# Substitutions in a minibinder against a Bacillales peroxiredoxin-like protein

The target is a peroxiredoxin-like family protein from Bacillales.

Target sequence: MNDFQLPDATGKMISIMDKLKDGPVILTFYRGGWCPYCNLELNAYQREFKEIQETGATLMAISPETPDASLSTKEKNELEFIVLSDEKNNVAKQFNLVFSMPDYLIEVYQQSGLDVAGHNGNEDWELPKPATFVIDTSGKIVFAEVNSDYTKRTEPSKVIEIASKY

Starting minibinder: SPSDFERRMVEKMKKLLKEFQKDGNYEEAKEKIKEIRKEIREQGSDGDILELAFDALMAVFARFEKMREILLEI

In silico complex, binder last:
């Protein structure tokens, strides 16, 4: 996989290749803190965070939200792992996860008053599919699960099992 | 362009939202949400668009505290 750097919720730039020197990386893409199912999955990872750390893996959650919105998501869910801001979905596009919302879907979001554009800091109306990857220290993807069904979630226990092998 | 099924499902979602905003009937909204989810899944499509439209509907309803509890059952 290609290297990338993204700001965390405080604006500090995080390099994936630097983190891979310390162990495998668990990379999970989510839509944003406005998404209730995303919050459920992030909280599930937080409940298992100590066990994840014991594998030597670094957990990094990525969304197209701005750093400020990402900080709000991190604080709301009391997350201790790294939360990255991928504005404009530049990294998510490299993973082939990004889709453009059709107008009728945008209309539902706008009618609801849910300010997705405000969370993302742009009017692109592009979102990543939820996905989780485990990347070994050589930068090889050794696990990938891409979920378009909002009710399907990657179980932290499965990711922990895979990460423990590296 | 969306299919007849896609148009019908999106119109059901919009109507459900408008009705709930007027009367706040949580039990009726819960049942209609279940019906919409069932119809989308019975179509047998990996229709990412309708699943995303349904997810958007759930995100809207999750803004209401009592609705969040109901959605966890779904």
């Amino acid at each position: 996989m290609n290297d990338f750097q993204l700001p965390d919720a405080t604006g500090k730039m995080i390099s994936i290749m630097d983190k891979l020197k310390d162990g495998p990386v668990i990379l999970t893409f989510y839509r944003g803190g406005w998404c209730p199912y995303c919050n459920l999955e992030l909280n599930a990872y937080q409940r298992e965070f100590k066990e994840i750390q014991e594998t030597g893996a670094t957990l990094m959650a990525i969304s197209p939200e701005t750093p400020d919105a990402s900080l709000s998501t991190k604080e709301k869910n009391e997350l201790e792992f790294i939360v990255l801001s991928d504005e404009k979905n530049n990294v998510a596009k490299q993973f082939n996860l990004v889709f453009s919302m059709p107008d009728y879907l945008i209309e539902v979001y706008q009618q609801s008053g849910l300010d997705v554009a405000g969370h993302n800091g742009n009017e692109d109306w592009e979102l990543p599919k939820p996905a989780t990857f485990v990347i070994d220290t050589s930068g090889k993807i050794v696990f990938a699960e891409v979920n378009s069904d909002y009710t399907k979630r990657t179980e932290p226990s499965k990711v922990i099992e895979i990460a423990s092998k590296y | 362009s969306p299919s007849d099924f896609e148009r019908r499902m999106v119109e059901k979602m919009k109507k459900l939202l408008k009705e709930f905003q007027k009367d706040g009937n949580y039990e009726e909204a819960k049942e209609k949400i279940k019906e919409i989810r069932k119809e989308i899944r019975e179509q047998g499509s990996d229709g990412d668009i309708l699943e995303l439209a349904f997810d958007a509907l759930m995100a809207v309803f999750a803004r209401f505290e009592k609705m969040r509890e109901i959605l966890l059952e779904i």

Structures and outcomes alike are computed, so each verdict rests on a prediction rather than an assay.

## Round 1: V60L

With V60L, the predicted strength of the complex stays about the same. Leucine adds one carbon to a hydrophobic side chain in binder helix 3. Neither version can be placed reliably on the target, so there are no contacts to compare. The starting design remains the incumbent.

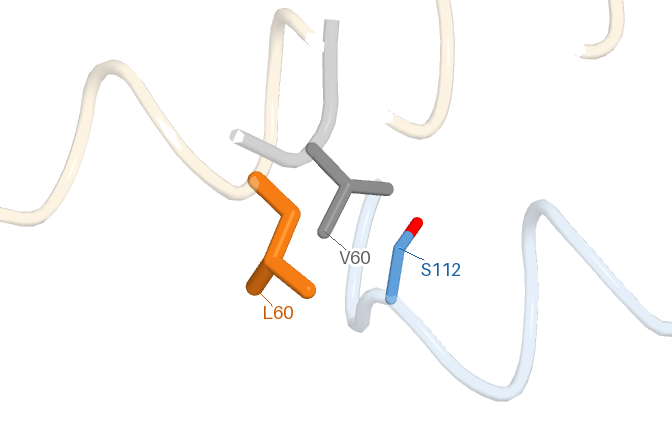
V60L near target Ser112, with the old side chain in gray, the new one in orange and the target in blue. Only one of the repeated predictions is pictured each time, with dashes for its possible hydrogen bonds; a bond that most other predictions lack is treated as absent in the text.

## Round 2: I49V

The I49V variant is predicted to bind about as well as the incumbent. Valine keeps the branched, hydrophobic character of this helix 3 position with one carbon fewer. The binder's placement is still uncertain, and the substitution is not kept.

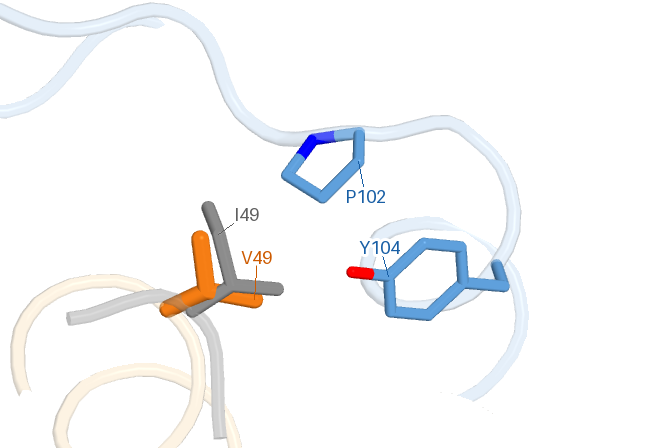
I49V with target Pro102 and Tyr104.

## Round 3: E6R

E6R is expected to weaken binding. It turns a negative charge in helix 1 into a positive one, but without a dependable pose for either design, contacts cannot explain the loss. The binder keeps Glu6.

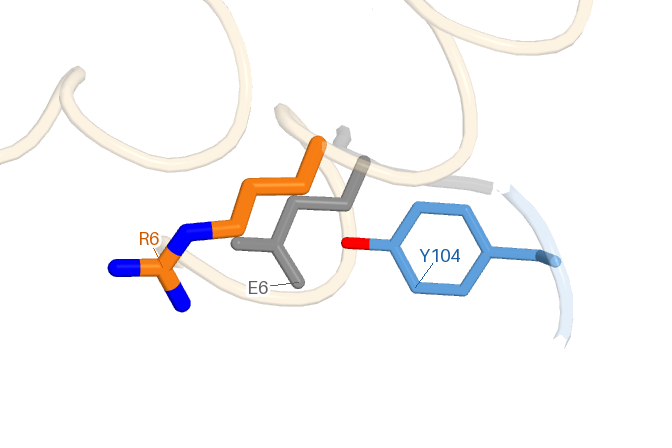
E6R with target Tyr104.

## Round 4: S3E

Owing to S3E, the modelled complex strengthens. The binder now adopts a defined pose, although its Glu3 makes no consistent contact with the target. Glutamate near the start of a helix generally suits the helix dipole, so a steadier helix 1 is one possible reason. This variant becomes the incumbent.

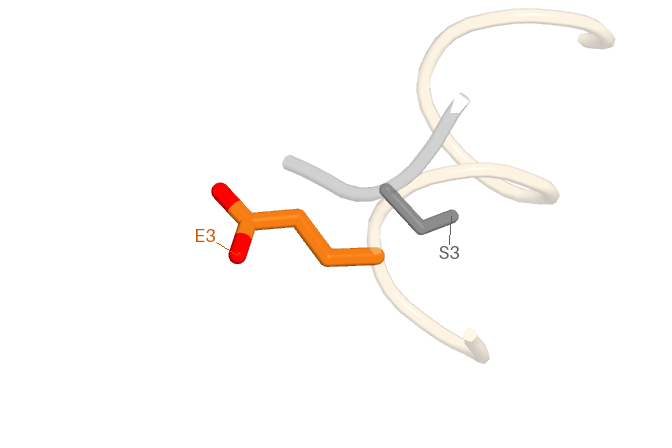
S3E, with no target residue close enough to draw.

## Round 5: R7E

For the R7E variant, the prediction is weaker binding. Binder Arg7, in helix 1, lies against target Tyr104, whereas Glu7 finds no lasting partner. In this design, the shorter, acidic side chain may be less able to stay against the aromatic ring. Arg7 is retained.

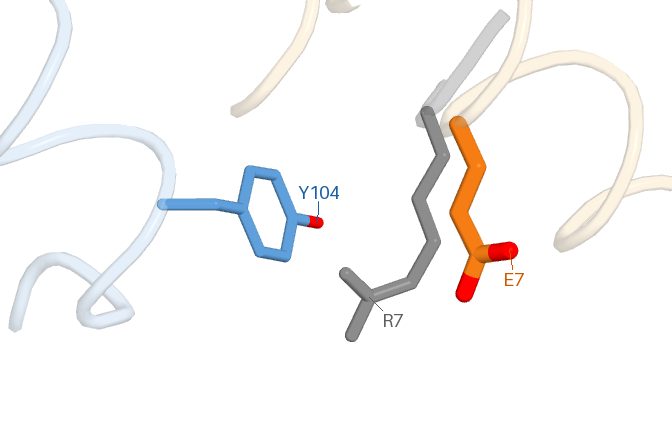
R7E with target Tyr104.

## Round 6: Q21K

Q21K is expected to leave binding much as it is. In helix 1, Gln21 has no regular target contact, while Lys21 hydrogen-bonds to the backbone of target Gln111. Elsewhere, binder Glu11 approaches target Glu107 as binder Glu51 leaves target Asp149, trading one like-charge pair for another. The new bond brings no clear net gain, and Gln21 stays.

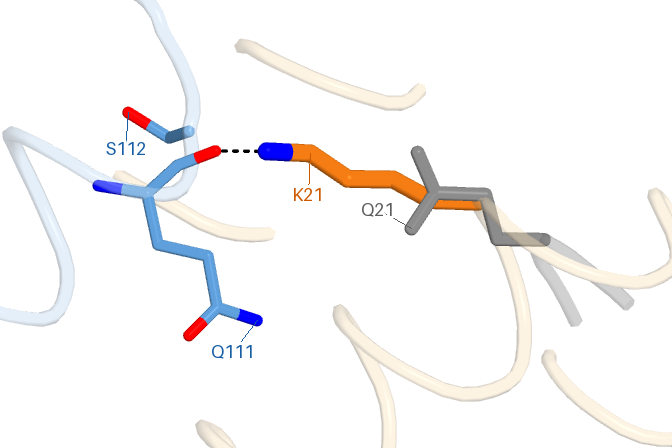
Q21K with target Gln111 and Ser112.

## Round 7: E65H

Owing to E65H, the complex is predicted to strengthen. This binder loop position has no sustained target contact with either side chain. Elsewhere, binder Leu17 meets target Ser112, the backbone of binder Lys14 hydrogen-bonds to target Gln111, and binder Glu11 nears the like-charged target Glu107. Binder Arg37 loses its salt bridge to target Asp149, and binder Ala62 and Leu71 leave target Pro36. These mixed changes offer no clear explanation, and the benefit is probably indirect. E65H joins S3E in the incumbent.

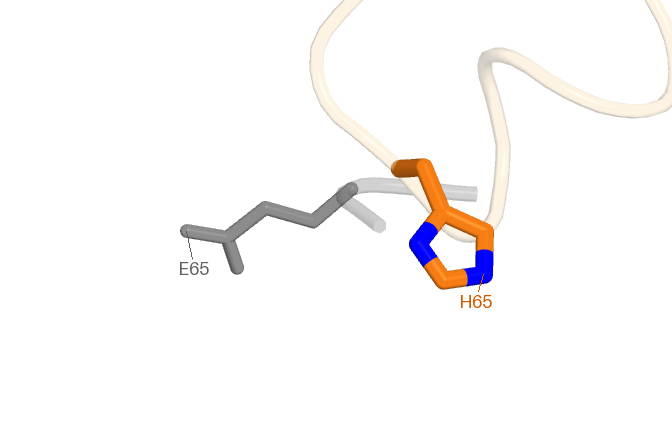
E65H, with no target residue within drawing range.

## Round 8: M58V

The M58V variant binds the target better in the prediction. In helix 3, Met58 rests on target Pro36 and Tyr37, while Val58 touches only Pro36. Binder Glu6 gains a hydrogen bond to target Tyr104, binder Ile49 shifts from that tyrosine to target Phe99, and binder Asp55 loses its salt bridge to target Arg31. A compact side chain may let the helix settle more comfortably against the proline. M58V is carried forward.

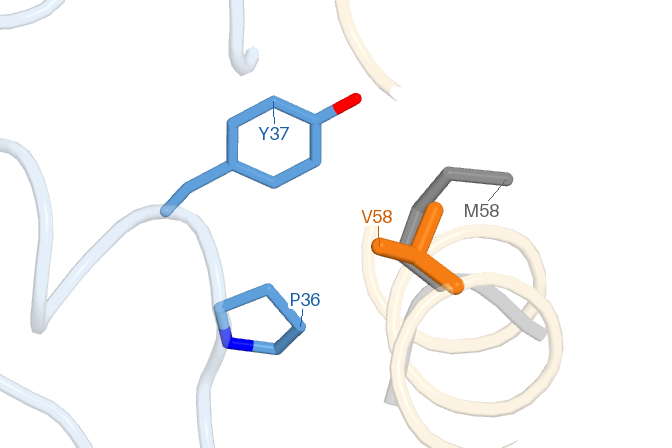
M58V with target Pro36 and Tyr37.

## Round 9: E51H

E51H is expected to weaken binding greatly. Binder Glu51, in helix 3, forms salt bridges with target Arg31 and Arg153 and leans on target Tyr150. With histidine there, the binder no longer has a reliable placement. A mostly neutral ring probably cannot replace a carboxylate beside these arginines. Glu51 stays.

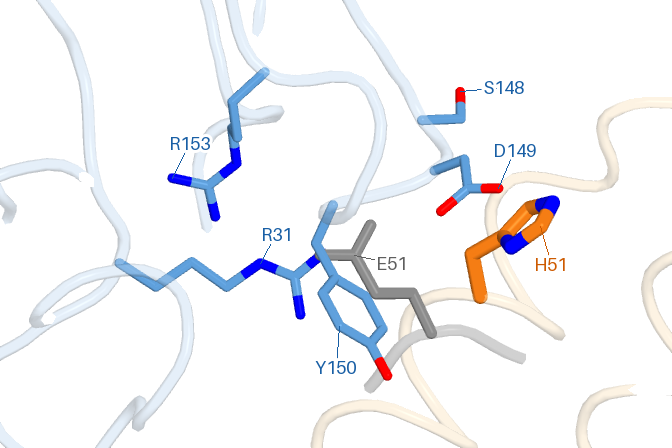
E51H with target Arg31, Ser148, Asp149, Tyr150 and Arg153.

## Round 10: F54M

After F54M, the modelled complex is about as strong as before. Phe54 in helix 3 only grazes target Tyr150, and Met54 holds no contact, which suggests that the ring contributes little. Binder Lys18 picks up target Gln111, and binder Ile49 moves from target Phe99 to Tyr104. The incumbent is unchanged.

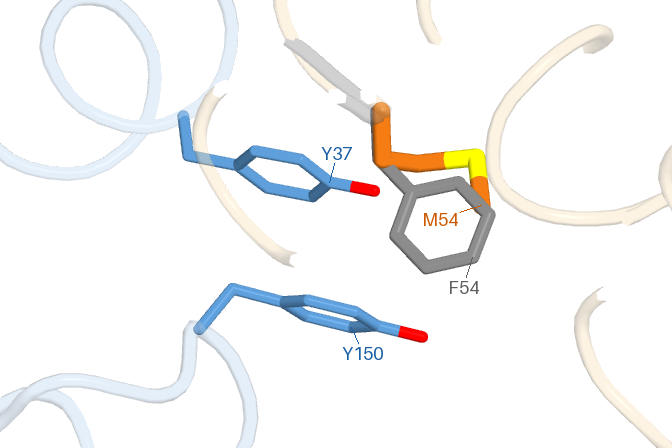
F54M with target Tyr37 and Tyr150.

## Round 11: D55T

For the D55T variant, the prediction is tighter binding. Asp55 in helix 3, no longer paired with target Arg31, sits against target Pro36, while Thr55 sits against target Cys35. A small neutral side chain plausibly suits this largely nonpolar patch better than an unpaired charge.

Binder Gln21 also gains hydrogen bonds to target Gln111 and the Ser112 backbone. Binder Lys14 gives up its backbone bond to target Gln111 and packs against target Glu107, and binder Leu71 leaves target Leu40. D55T enters the incumbent.

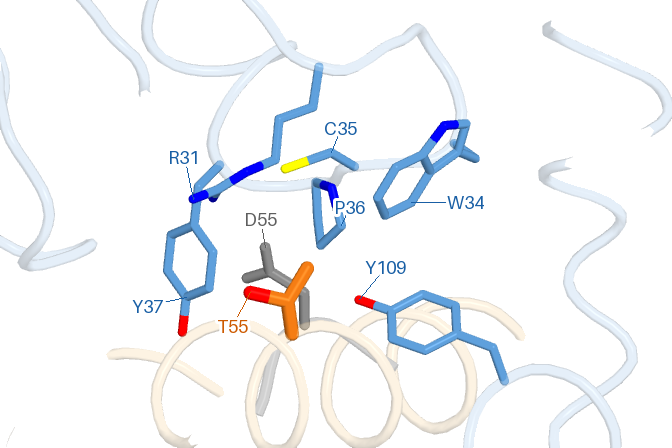
D55T with target Arg31, Trp34, Cys35, Pro36, Tyr37 and Tyr109.

## Round 12: E51H

E51H, made on the updated incumbent, is expected to weaken binding sharply. Binder Glu51 pairs with target Arg31, contacts Asp149 and Tyr150, and hydrogen-bonds to the Tyr150 backbone. His51 merely touches target Ser148 and Asp149.

Binder Arg41 gains a salt bridge to target Asp149 and a hydrogen bond to Thr151, but helix 1 loses some packing. As in round 9, the missing carboxylate is the likeliest cause, and the substitution is dropped.

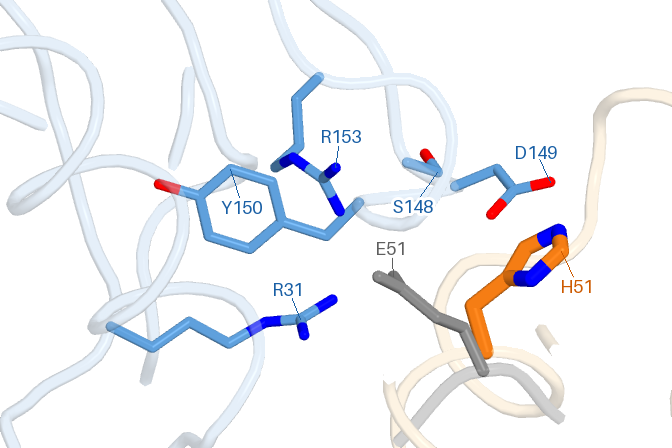
E51H among target Arg31, Ser148, Asp149, Tyr150 and Arg153.

## Round 13: K66P

With K66P, the computed strength of the complex holds roughly level. Neither lysine nor the more rigid proline engages the target from this binder loop. Binder Gln21 loses its bond to the backbone of target Ser112, and binder Ile49 loses contact with target Tyr104, at no evident cost. Lys66 is retained.

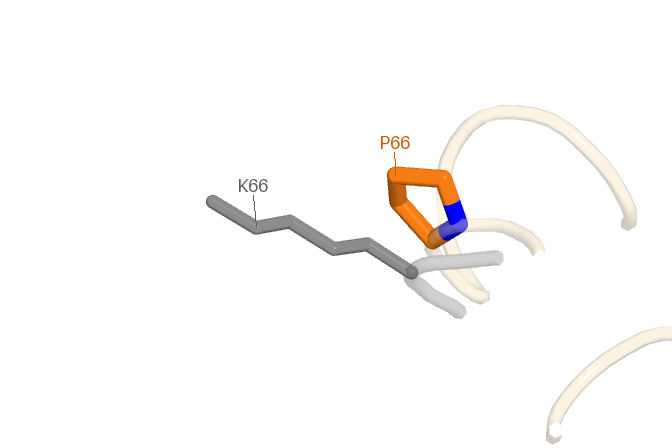
K66P, with no target residue near enough to show.

## Round 14: V10A

The V10A variant is predicted to bind less well. Both side chains reach target Tyr104 from helix 1, but alanine presumably covers less of the ring. Binder Lys14 also slips from target Val108 toward Gln111, and binder Glu51 loses its bond to the backbone of target Tyr150. New contacts, including a salt bridge from binder Arg7 to target Asp103, do not compensate. Val10 stays.

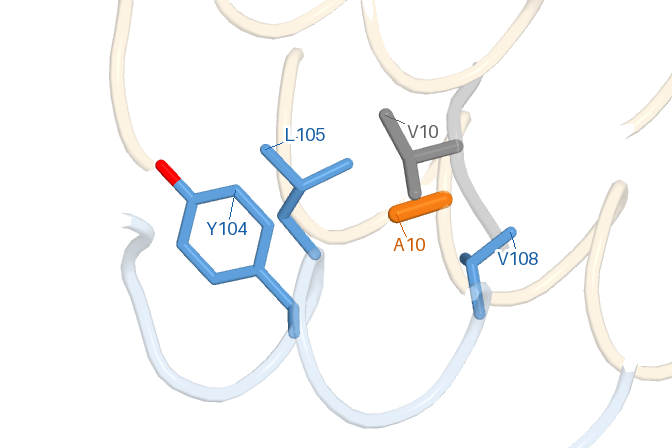
V10A with target Tyr104, Leu105 and Val108.

## Round 15: K14Q

K14Q is expected to leave binding about as it is. In helix 1, Lys14 lies along target Glu107 and Val108, forming a salt bridge with the former. Gln14 keeps the Val108 contact and hydrogen-bonds to target Gln111 through both side chain and backbone. Binder Glu6 and Gln21 give up hydrogen bonding to target Tyr104 and Ser112 respectively, while binder Glu11 moves away from target Glu107. The changes appear to balance, and the incumbent stands.

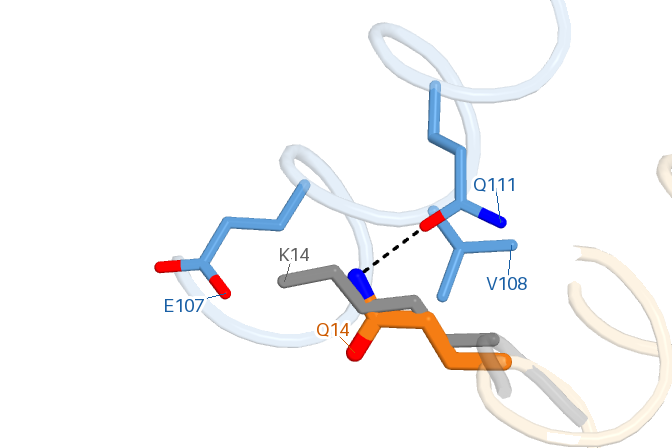
K14Q with target Glu107, Val108 and Gln111.

## Round 16: V60M

Owing to V60M, the modelled complex weakens. Both residues touch target Ser112 from helix 3, but the longer methionine may nudge helix 1. There, Glu6 and Gln21 lose their bonds to target Tyr104 and the Ser112 backbone, while Val10 and Lys14 rearrange their contacts. Round 15 loses the same bonds without a clear penalty, so this explanation is incomplete. Val60 is kept.

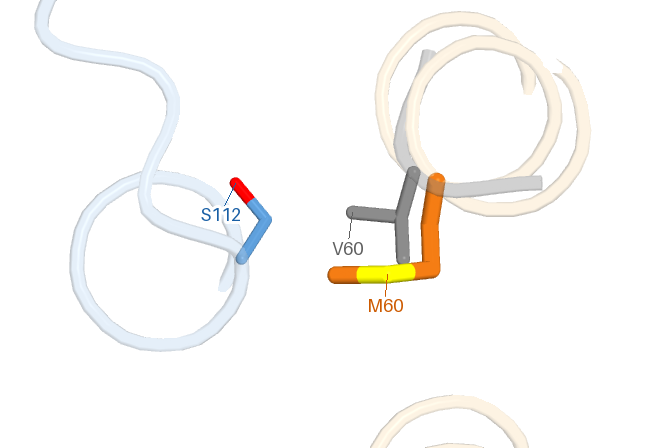
V60M with target Ser112.

## Round 17: R7E

On this incumbent, the R7E variant is predicted to bind about the same. Unlike in round 5, binder Glu7 stays against target Tyr104 as Arg7 does, which suggests that the contact matters more than the charge. Binder Glu6 and Gln21 lose their bonds to target Tyr104 and Ser112, and binder Lys14 stops packing against target Glu107. The substitution is not adopted.

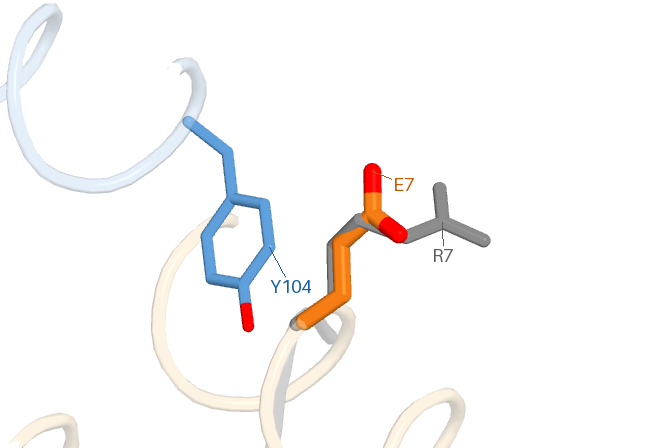
R7E beside target Tyr104.

## The design with S3E, D55T, M58V and E65H

The best design overall is the incumbent from round 11. It is predicted to bind far better than the starting design, and its interface is modelled with confidence.

Final minibinder: SPEDFERRMVEKMKKLLKEFQKDGNYEEAKEKIKEIRKEIREQGSDGDILELAFTALVAVFARFHKMREILLEI

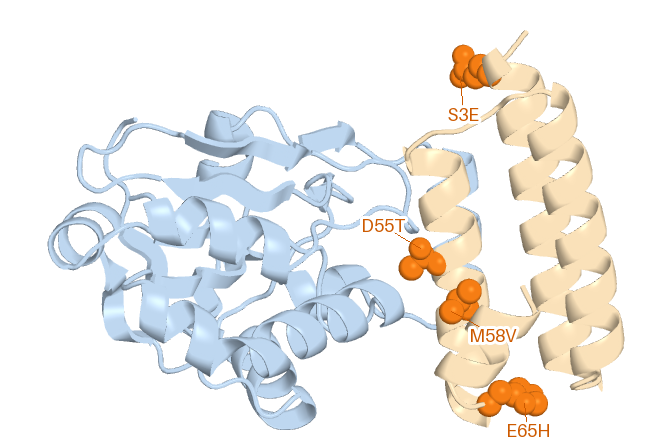
The whole final complex, with the target in pale blue, the binder in pale orange and the side chains that differ from the start as orange spheres.

## What the target wants from a binder

The predictions most strongly favor keeping glutamate at binder position 51, facing target Arg31 and the Tyr150 backbone. Nearby, binder Asp48 pairs with target Arg31 and Lys129, and binder Leu52 nestles among target Phe99, Leu105, Tyr109 and Leu127. Their contacts suggest an acid and a hydrophobe respectively, though neither position is tested.

Further along helix 3, the predictions favor compact, uncharged side chains: threonine at 55 against target Cys35, and valine at 58 against target Pro36 and Tyr37. At 60, beside target Ser112, valine does better than methionine. The level results for V60L and I49V come from designs with no reliable pose and say little about fit.

Helix 1 covers the target from Tyr104 to Ser112. Here the predictions favor valine over alanine at binder position 10, and a side chain at 7 that stays on the tyrosine. Positions 14 and 21 accept either lysine or glutamine. Away from the interface, binder Glu3 and His65 are favored for reasons the contacts leave open.

The changes to avoid are shrinking position 10, placing methionine at 58 or 60, leaving an unpaired aspartate at 55 and, above all, giving up the carboxylate at 51.